The target was a DUF3764 domain-containing protein from an unclassified Synechococcus, possibly just one domain of it.

Target sequence: MLTHIVTFDLAVPYSQWLEGFDAHAAKRTEFGITTVFRGKAADADDKVCVILQAEPGVLERFMEASAEAMKDAGHKPETTQVKVYTA

Starting nanobody, numbered sequentially along the chain: QVQLVETGGGLVQTGGSLRLSCKASGRTSSILLMGWFRQAPGKERDFVAKILKYGDDTTYADSVKGRFTISRDNASNMVYLLMNNLKPEDTAVYYCAARDMYRPPSDDPRDGLYWGQGTQVTVSS

Co-folded model of the target and the binder:
């Protein structure tokens, strides 16, 4: 089980990004991804943090399968950072 | 930006072996997968092998299955291609490639990849 801490900046309002993120909840569950957290920075509406848990390789497969939806999600792709942890 | 640098190419006889190496640097934390393509003279870059950043998932072109092995070392940001039982048709420039989560794939598996400079592999008969 890996914990992925993903942060990125938005090019759209947070509520628009959030609607798209939540609309994919069923697909994340189908892949075996648990959403531990999704939210924005306390002091900025355009900075997002998502914390996801999944077995090794699962998030990568999900991202490949979701590529079309991700290009329209409204994030600034060059700002994305990922940190990965295990217990 | 991600930078990729290949090493390990060279001249080898039919039936021989080579190991290619690729070092990734820059914004490597968002890489989803790395892999190898090759380009023979007058041809397009063709897929060879890929490996996911995490887990053990690997994919090979049919022409190299059983002969080539892709592996990775995440601590050093390295990907390797061990090429055994080389044949003259394996002669090509081999390119390391990487996909990150910012560059979605299209119907063309070569779209949206970062590329290295390439390393020449020549297999003599």

All structures and outcomes here were predicted computationally, and none has been tested by experiment.

The first round changed the binder's CDR1 with S29F, which was predicted to be damaging. The serine had only grazed the target's strand residues Q81 and V82, and with phenylalanine the complex could not be modelled reliably. A large ring may not have fitted so close to the strand. The starting design remained the baseline, the design on which the next change was made and against which it was judged.

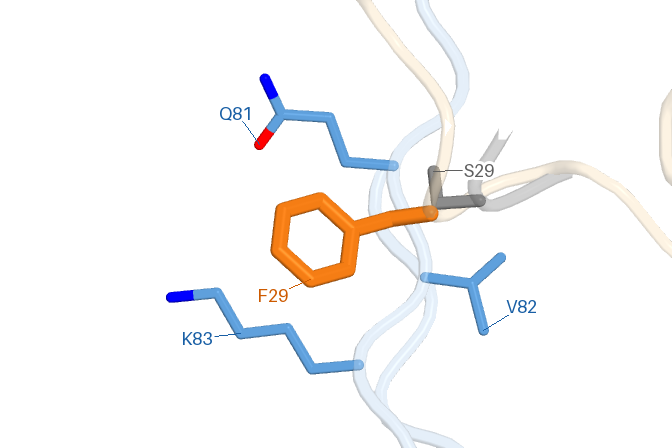
S29F beside target Q81, V82 and K83, with the old side chain in gray, the new one in orange and target residues in blue. Here and below, any dashes link polar atoms that lie close in one sampled model; some don't hold up in repeat predictions, and the text doesn't count them.

In round 2, M101W+Y102F in CDR3 sent computed binding sharply up. M101 had rested on target M63 and V82, and tryptophan also reached V6 and L59. Y102 had lain against target P77 and T80, while phenylalanine added F8, M63, M70 and H75. A broader ring at one position and the loss of a polar hydroxyl at the other probably let the loop settle into this largely hydrophobic surface. Their separate contributions were unknown, and both entered the baseline.

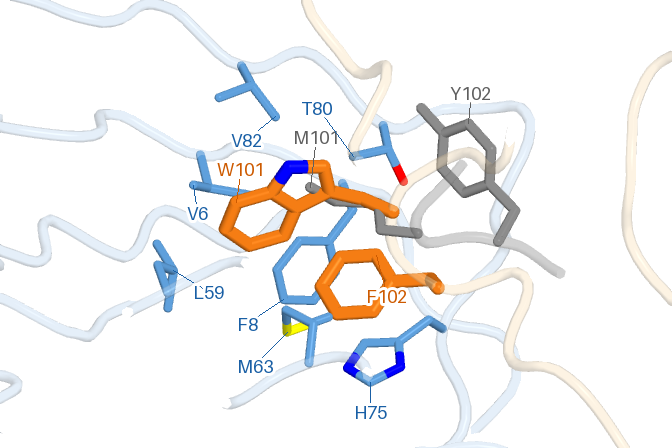
M101W+Y102F with target V6, F8, L59, M63, H75, T80 and V82.

Round 3 tried L32D in CDR1, and the variant was predicted to bind much worse. Leucine had packed against E60 and M63 on a target helix, whereas aspartate left no dependable binding pose. Replacing a nonpolar contact with a negative charge beside a glutamate was a likely cause, and L32 stayed.

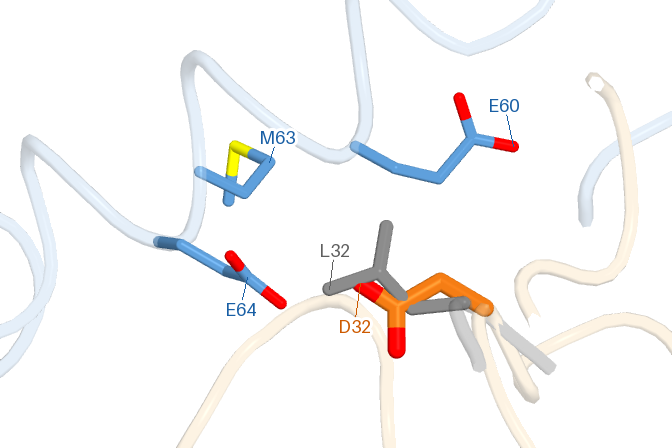
L32D with target E60, M63 and E64.

Next came L33W+K50G, spanning CDR1 and CDR2, which was expected to hurt badly. Both original residues had engaged target E64, L33 through packing and K50 through a salt bridge. The variant could not be placed on the target with confidence. Glycine removed the charge partner and tryptophan may have crowded the site, but either could have been responsible. The pair was discarded.

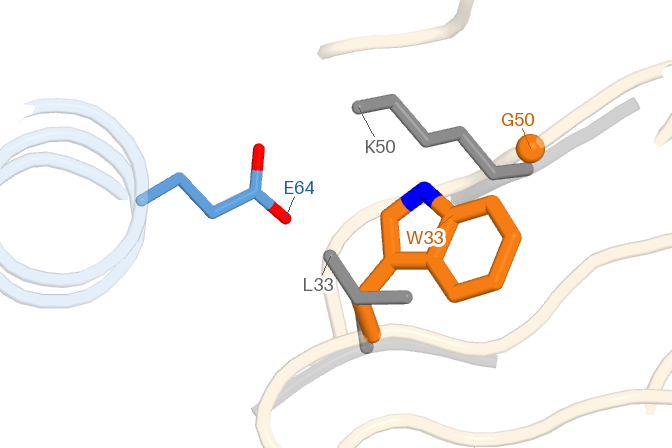
L33W+K50G near target E64.

R99K, the CDR3 change of round 5, was predicted to be helpful. Arginine had made no consistent contact, and lysine just brushed target E64, while the binder's P104 lost its packing on target A67. These shifts did not explain the gain, though the slimmer side chain may have suited the loop while preserving its charge. K99 was carried forward.

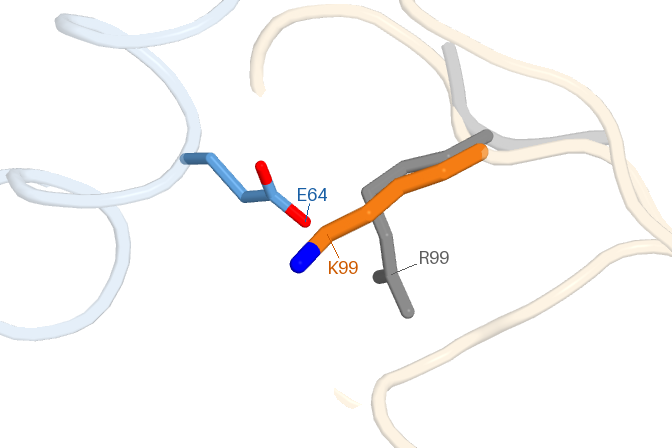
R99K near target E64.

With P109D, farther along CDR3, computed binding rose again in round 6. Neither proline nor aspartate touched the target consistently, so any benefit was presumably indirect, perhaps through the shape of the loop. D109 joined the baseline.

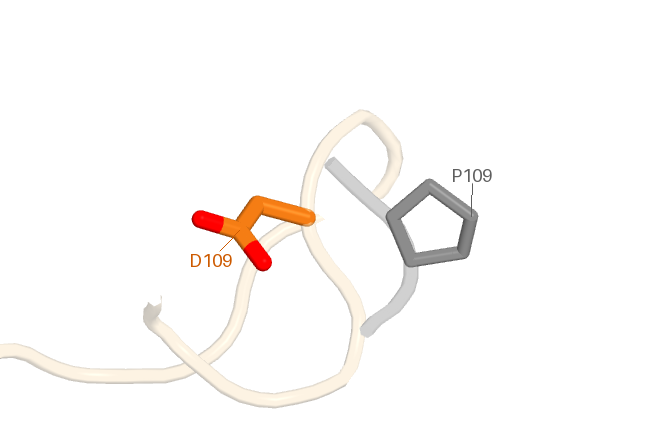
P109D, with no target residue near enough to be drawn.

Round 7 introduced Y54W in CDR2, which was predicted to be highly damaging. Tryptophan kept tyrosine's packing on target L2, P56, E60 and V84, and a backbone-to-backbone hydrogen bond formed with target G57. Elsewhere, however, the binder's S29 lost a hydrogen bond that it had by then formed with the backbone of target V82. The larger ring may have nudged the binder out of alignment, so Y54 was retained.

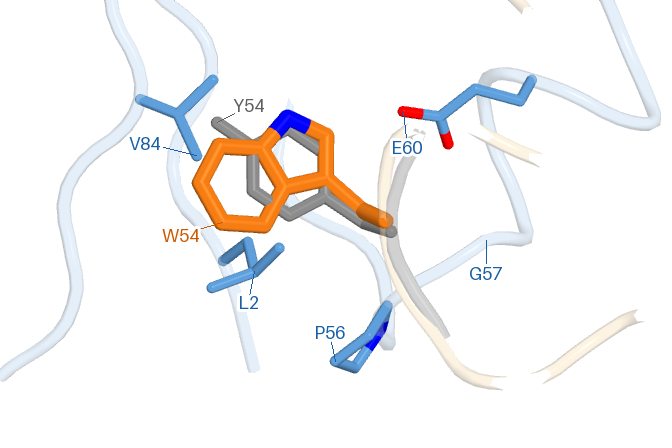
Y54W with target L2, P56, G57, E60 and V84.

L33M in CDR1 was predicted to be tolerated in round 8, leaving the outlook about the same. Methionine packed on target E64 as leucine had, consistent with their similar size and nonpolar character. The binder's Y54 gained a backbone hydrogen bond to target E60 without any evident benefit, and the baseline kept L33.

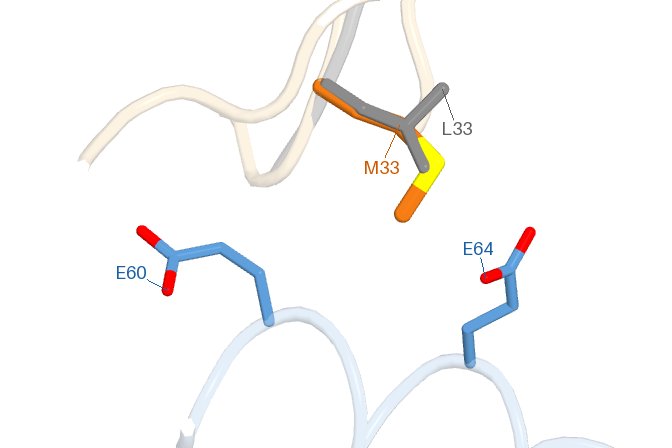
L33M with target E60 and E64.

Round 9 combined Y54W+P105G, and computed binding fell steeply. The binder adopted a different pose. W54 left the tyrosine's site around target L2, P56, E60 and V84 for A67, M70 and P77, while CDR3 position 105 went from skimming target E68 to skimming Q81. Because Y54W alone had already been expected to hurt, this said little about the glycine. Neither change was kept.

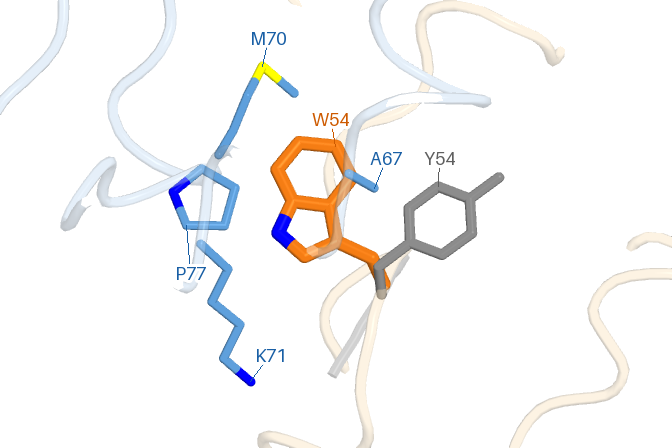
Y54W with target A67, M70, K71 and P77, the old binder laid onto the new pose.

The variant of round 10, Y54Q+K99V, was predicted to bind far worse. Glutamine still touched target L2 and E60 but lacked the ring's packing on P56 and V84, and valine gave up lysine's faint contact, now with target A67. In CDR1, R27 and S29 lost hydrogen bonds to the backbone of target P77 and V82, respectively. Losing the aromatic ring may have loosened the interface, although the valine could also have contributed. The baseline stood.

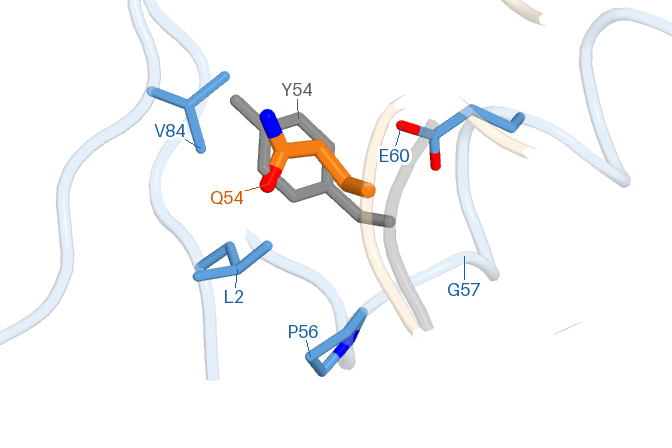
Y54Q with target L2, P56, G57, E60 and V84.

Round 11 made D100T+P105G in CDR3, a pair predicted to be advantageous. D100 had lightly touched target P77 and threonine made no lasting contact, while glycine stayed at the fringe of target E68, as proline had. The binder's L52 gained packing on target R61, and L33 lost its contact with target E64. Removing a charge and freeing the backbone may have helped the loop settle, but the contacts gave no clear explanation. Both changes were carried forward.

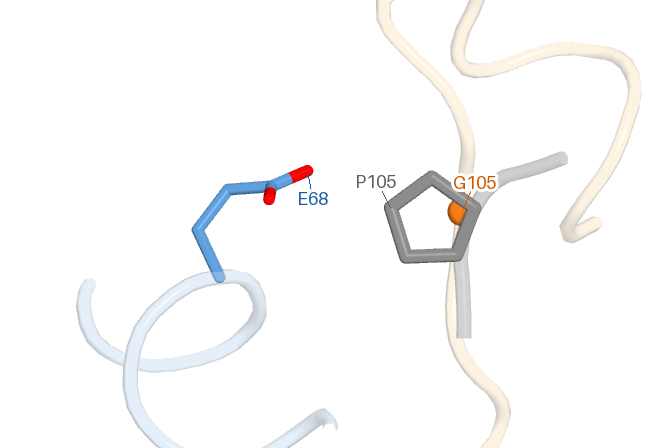
P105G near target E68.

Y54W+S106P was expected to hurt severely in round 12. In the baseline, Y54 combined its usual packing with a backbone hydrogen bond to target G57, and S106 in CDR3 only grazed target E68. No reliable pose emerged for the variant. Proline may have constrained the loop, but the tryptophan could have sufficed to cause the loss, and the pair was dropped.

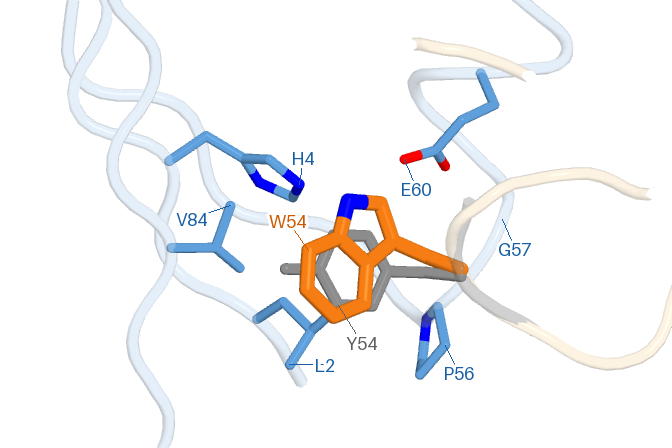
Y54W with target L2, H4, P56, G57, E60 and V84, the variant laid onto the earlier design's pose.

For L52I+R110L in round 13, computed binding went a long way down. The binder's L52, in CDR2, had packed against target G57, E60 and R61, whereas R110 in CDR3 had no regular contact. The variant's placement was uncertain. Isoleucine branches closer to the backbone and may have fitted poorly, or removing the arginine may have disturbed CDR3. Both were set aside.

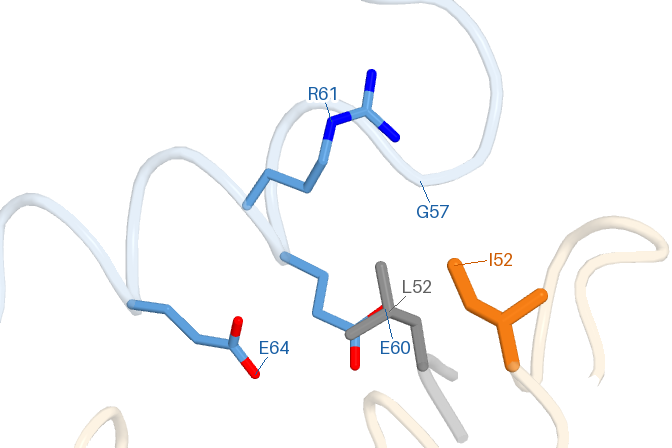
L52I with target G57, E60, R61 and E64.

Round 14 applied Y54W alone to the current baseline, and it was predicted to be very harmful. Tyrosine's packing on target L2, P56, E60 and V84 and its backbone bond to G57 gave way to a complex with no trustworthy pose. This suggested that the site suited tyrosine's size and shape better than a fused double ring. Y54 stayed.

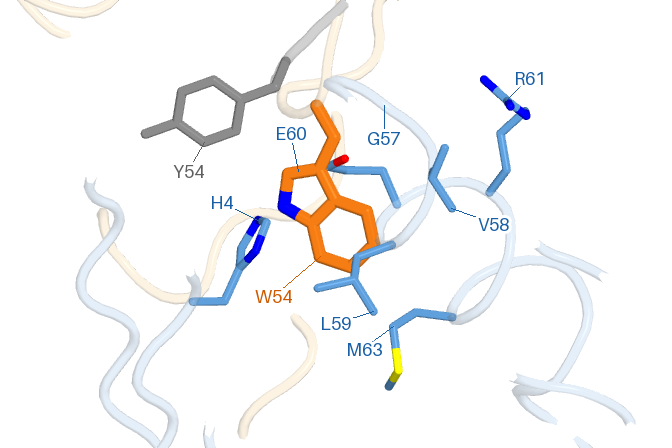
Y54W with target H4, G57, V58, L59, E60, R61 and M63, the variant laid onto the earlier design's pose.

F102W in CDR3 was predicted to bind worse in round 15. Tryptophan kept target P77 and T80 but lost F8, M63, M70 and H75, leaving the same partners as the original tyrosine. Both rings are larger than phenylalanine's and carry a polar group, which may have kept them out of the deeper hydrophobic site. The baseline kept F102.

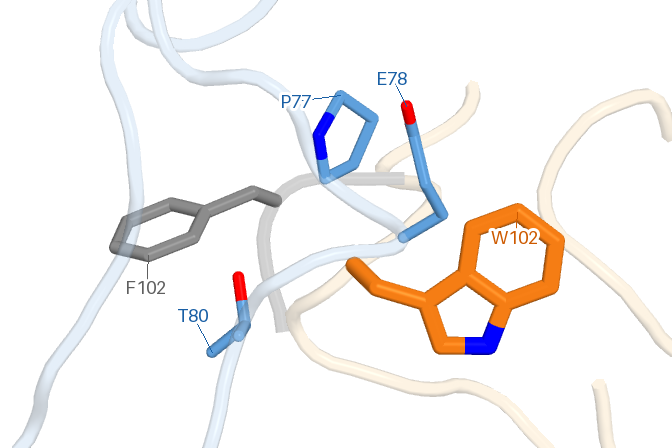
F102W with target P77, E78 and T80, the old binder laid onto the new pose.

Round 16 paired Y54W+R110L, and computed binding dropped heavily. Y54 had held its site around target P56 and V84, R110 had made no stable contact, and the variant had no credible pose. Y54W had done the same alone, so the effect of R110L remained unresolved. Neither was adopted.

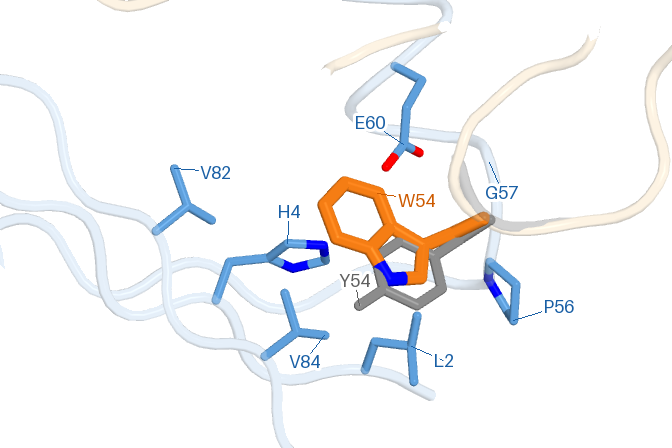
Y54W with target L2, H4, P56, G57, E60, V82 and V84, the variant laid onto the earlier design's pose.

In round 17, F102G was predicted to be harmful. Without a side chain, the position lost target F8, M63 and M70 and only skimmed H75, P77 and T80. The binder's S30 also came off target T80, and its D107 moved near the similarly charged target E68. Glycine probably left the hydrophobic site unfilled, and F102 was retained.

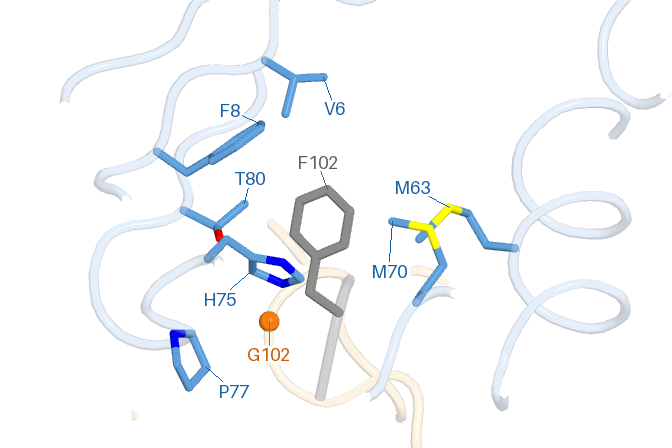
F102G with target V6, F8, M63, M70, H75, P77 and T80.

K99F, in round 18, was expected to hurt greatly. Lysine had made only glancing contact with target A67, yet phenylalanine left the binder without a dependable pose. So small a contact could hardly explain the loss, and the rigid, uncharged ring may instead have upset the base of CDR3. K99 stayed.

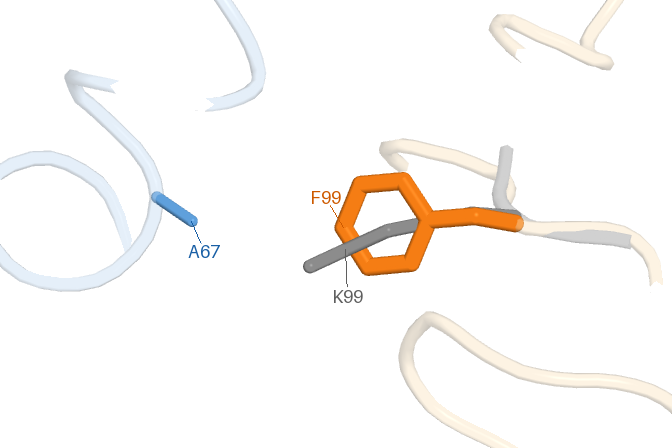
K99F near target A67, the variant laid onto the earlier design's pose.

Round 19 tested S29D in CDR1, which was predicted to be harmless but no real gain. Aspartate preserved serine's hydrogen bond to the backbone of target V82. The binder's P104 gained packing on target K71, while S30 lost target T80. Together with S29F, this suggested a preference for a small polar residue here. The baseline kept S29.

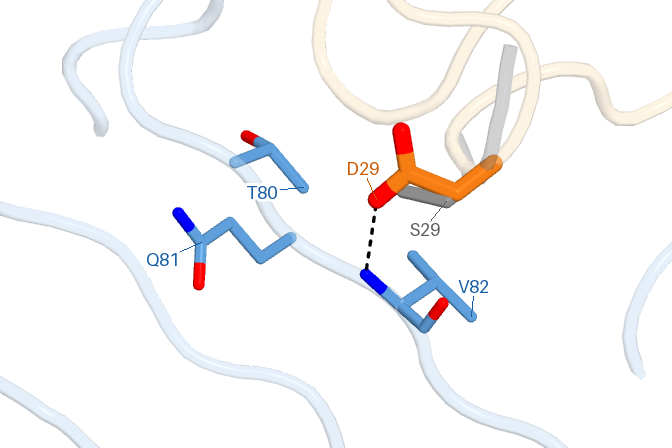
S29D with target T80, Q81 and V82.

The best design overall came from round 11. It carried R99K+D100T+M101W+Y102F+P105G+P109D, all in CDR3, had a confidently modelled interface and was predicted to bind far better than the start.

Final sequence: QVQLVETGGGLVQTGGSLRLSCKASGRTSSILLMGWFRQAPGKERDFVAKILKYGDDTTYADSVKGRFTISRDNASNMVYLLMNNLKPEDTAVYYCAAKTWFRPGSDDDRDGLYWGQGTQVTVSS

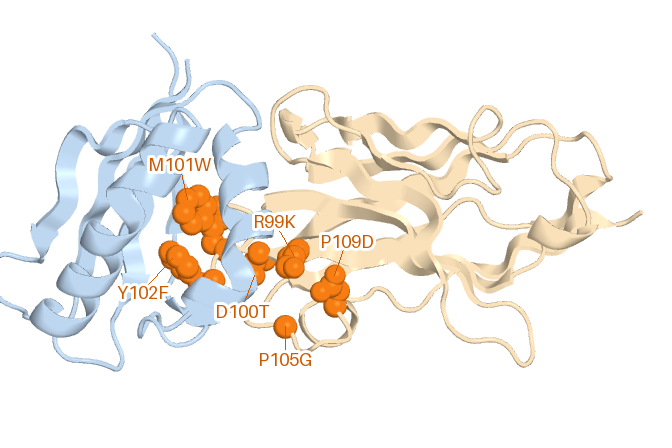
The whole final complex, with the target in pale blue, the binder in pale orange and side chains that differ from the start as orange spheres.

For this target, the predictions favored filling the hydrophobic surface between its helices and strands with well-matched aromatic side chains. The binder's W101 covered target V6, L59, M63, T80 and V82, while F102 reached F8, M63, M70, H75, P77 and T80. Phenylalanine was preferred to both tryptophan and glycine at 102. Tyrosine was favored at binder position 54, against target L2, P56, E60 and V84, and every variant with tryptophan there was predicted to be much worse.

Around these rings, the models favored nonpolar packing from binder L32 and L52 along the helix bearing target E60, with salt bridges from binder K50 to target E64 and binder D57 to target R61. The binder's Q1, R27 and S29 supplied hydrogen bonds to the target backbone at E78, T80 and V82. Serine or aspartate suited position 29, and leucine or methionine suited 33.

Away from the main contacts, the predictions preferred binder K99, D109 and the T100 and G105 pair, possibly for their effect on CDR3's shape. They argued against phenylalanine at 29 or 99, aspartate at 32, and the pairs L33W+K50G, Y54Q+K99V and L52I+R110L, whose individual effects were never separated.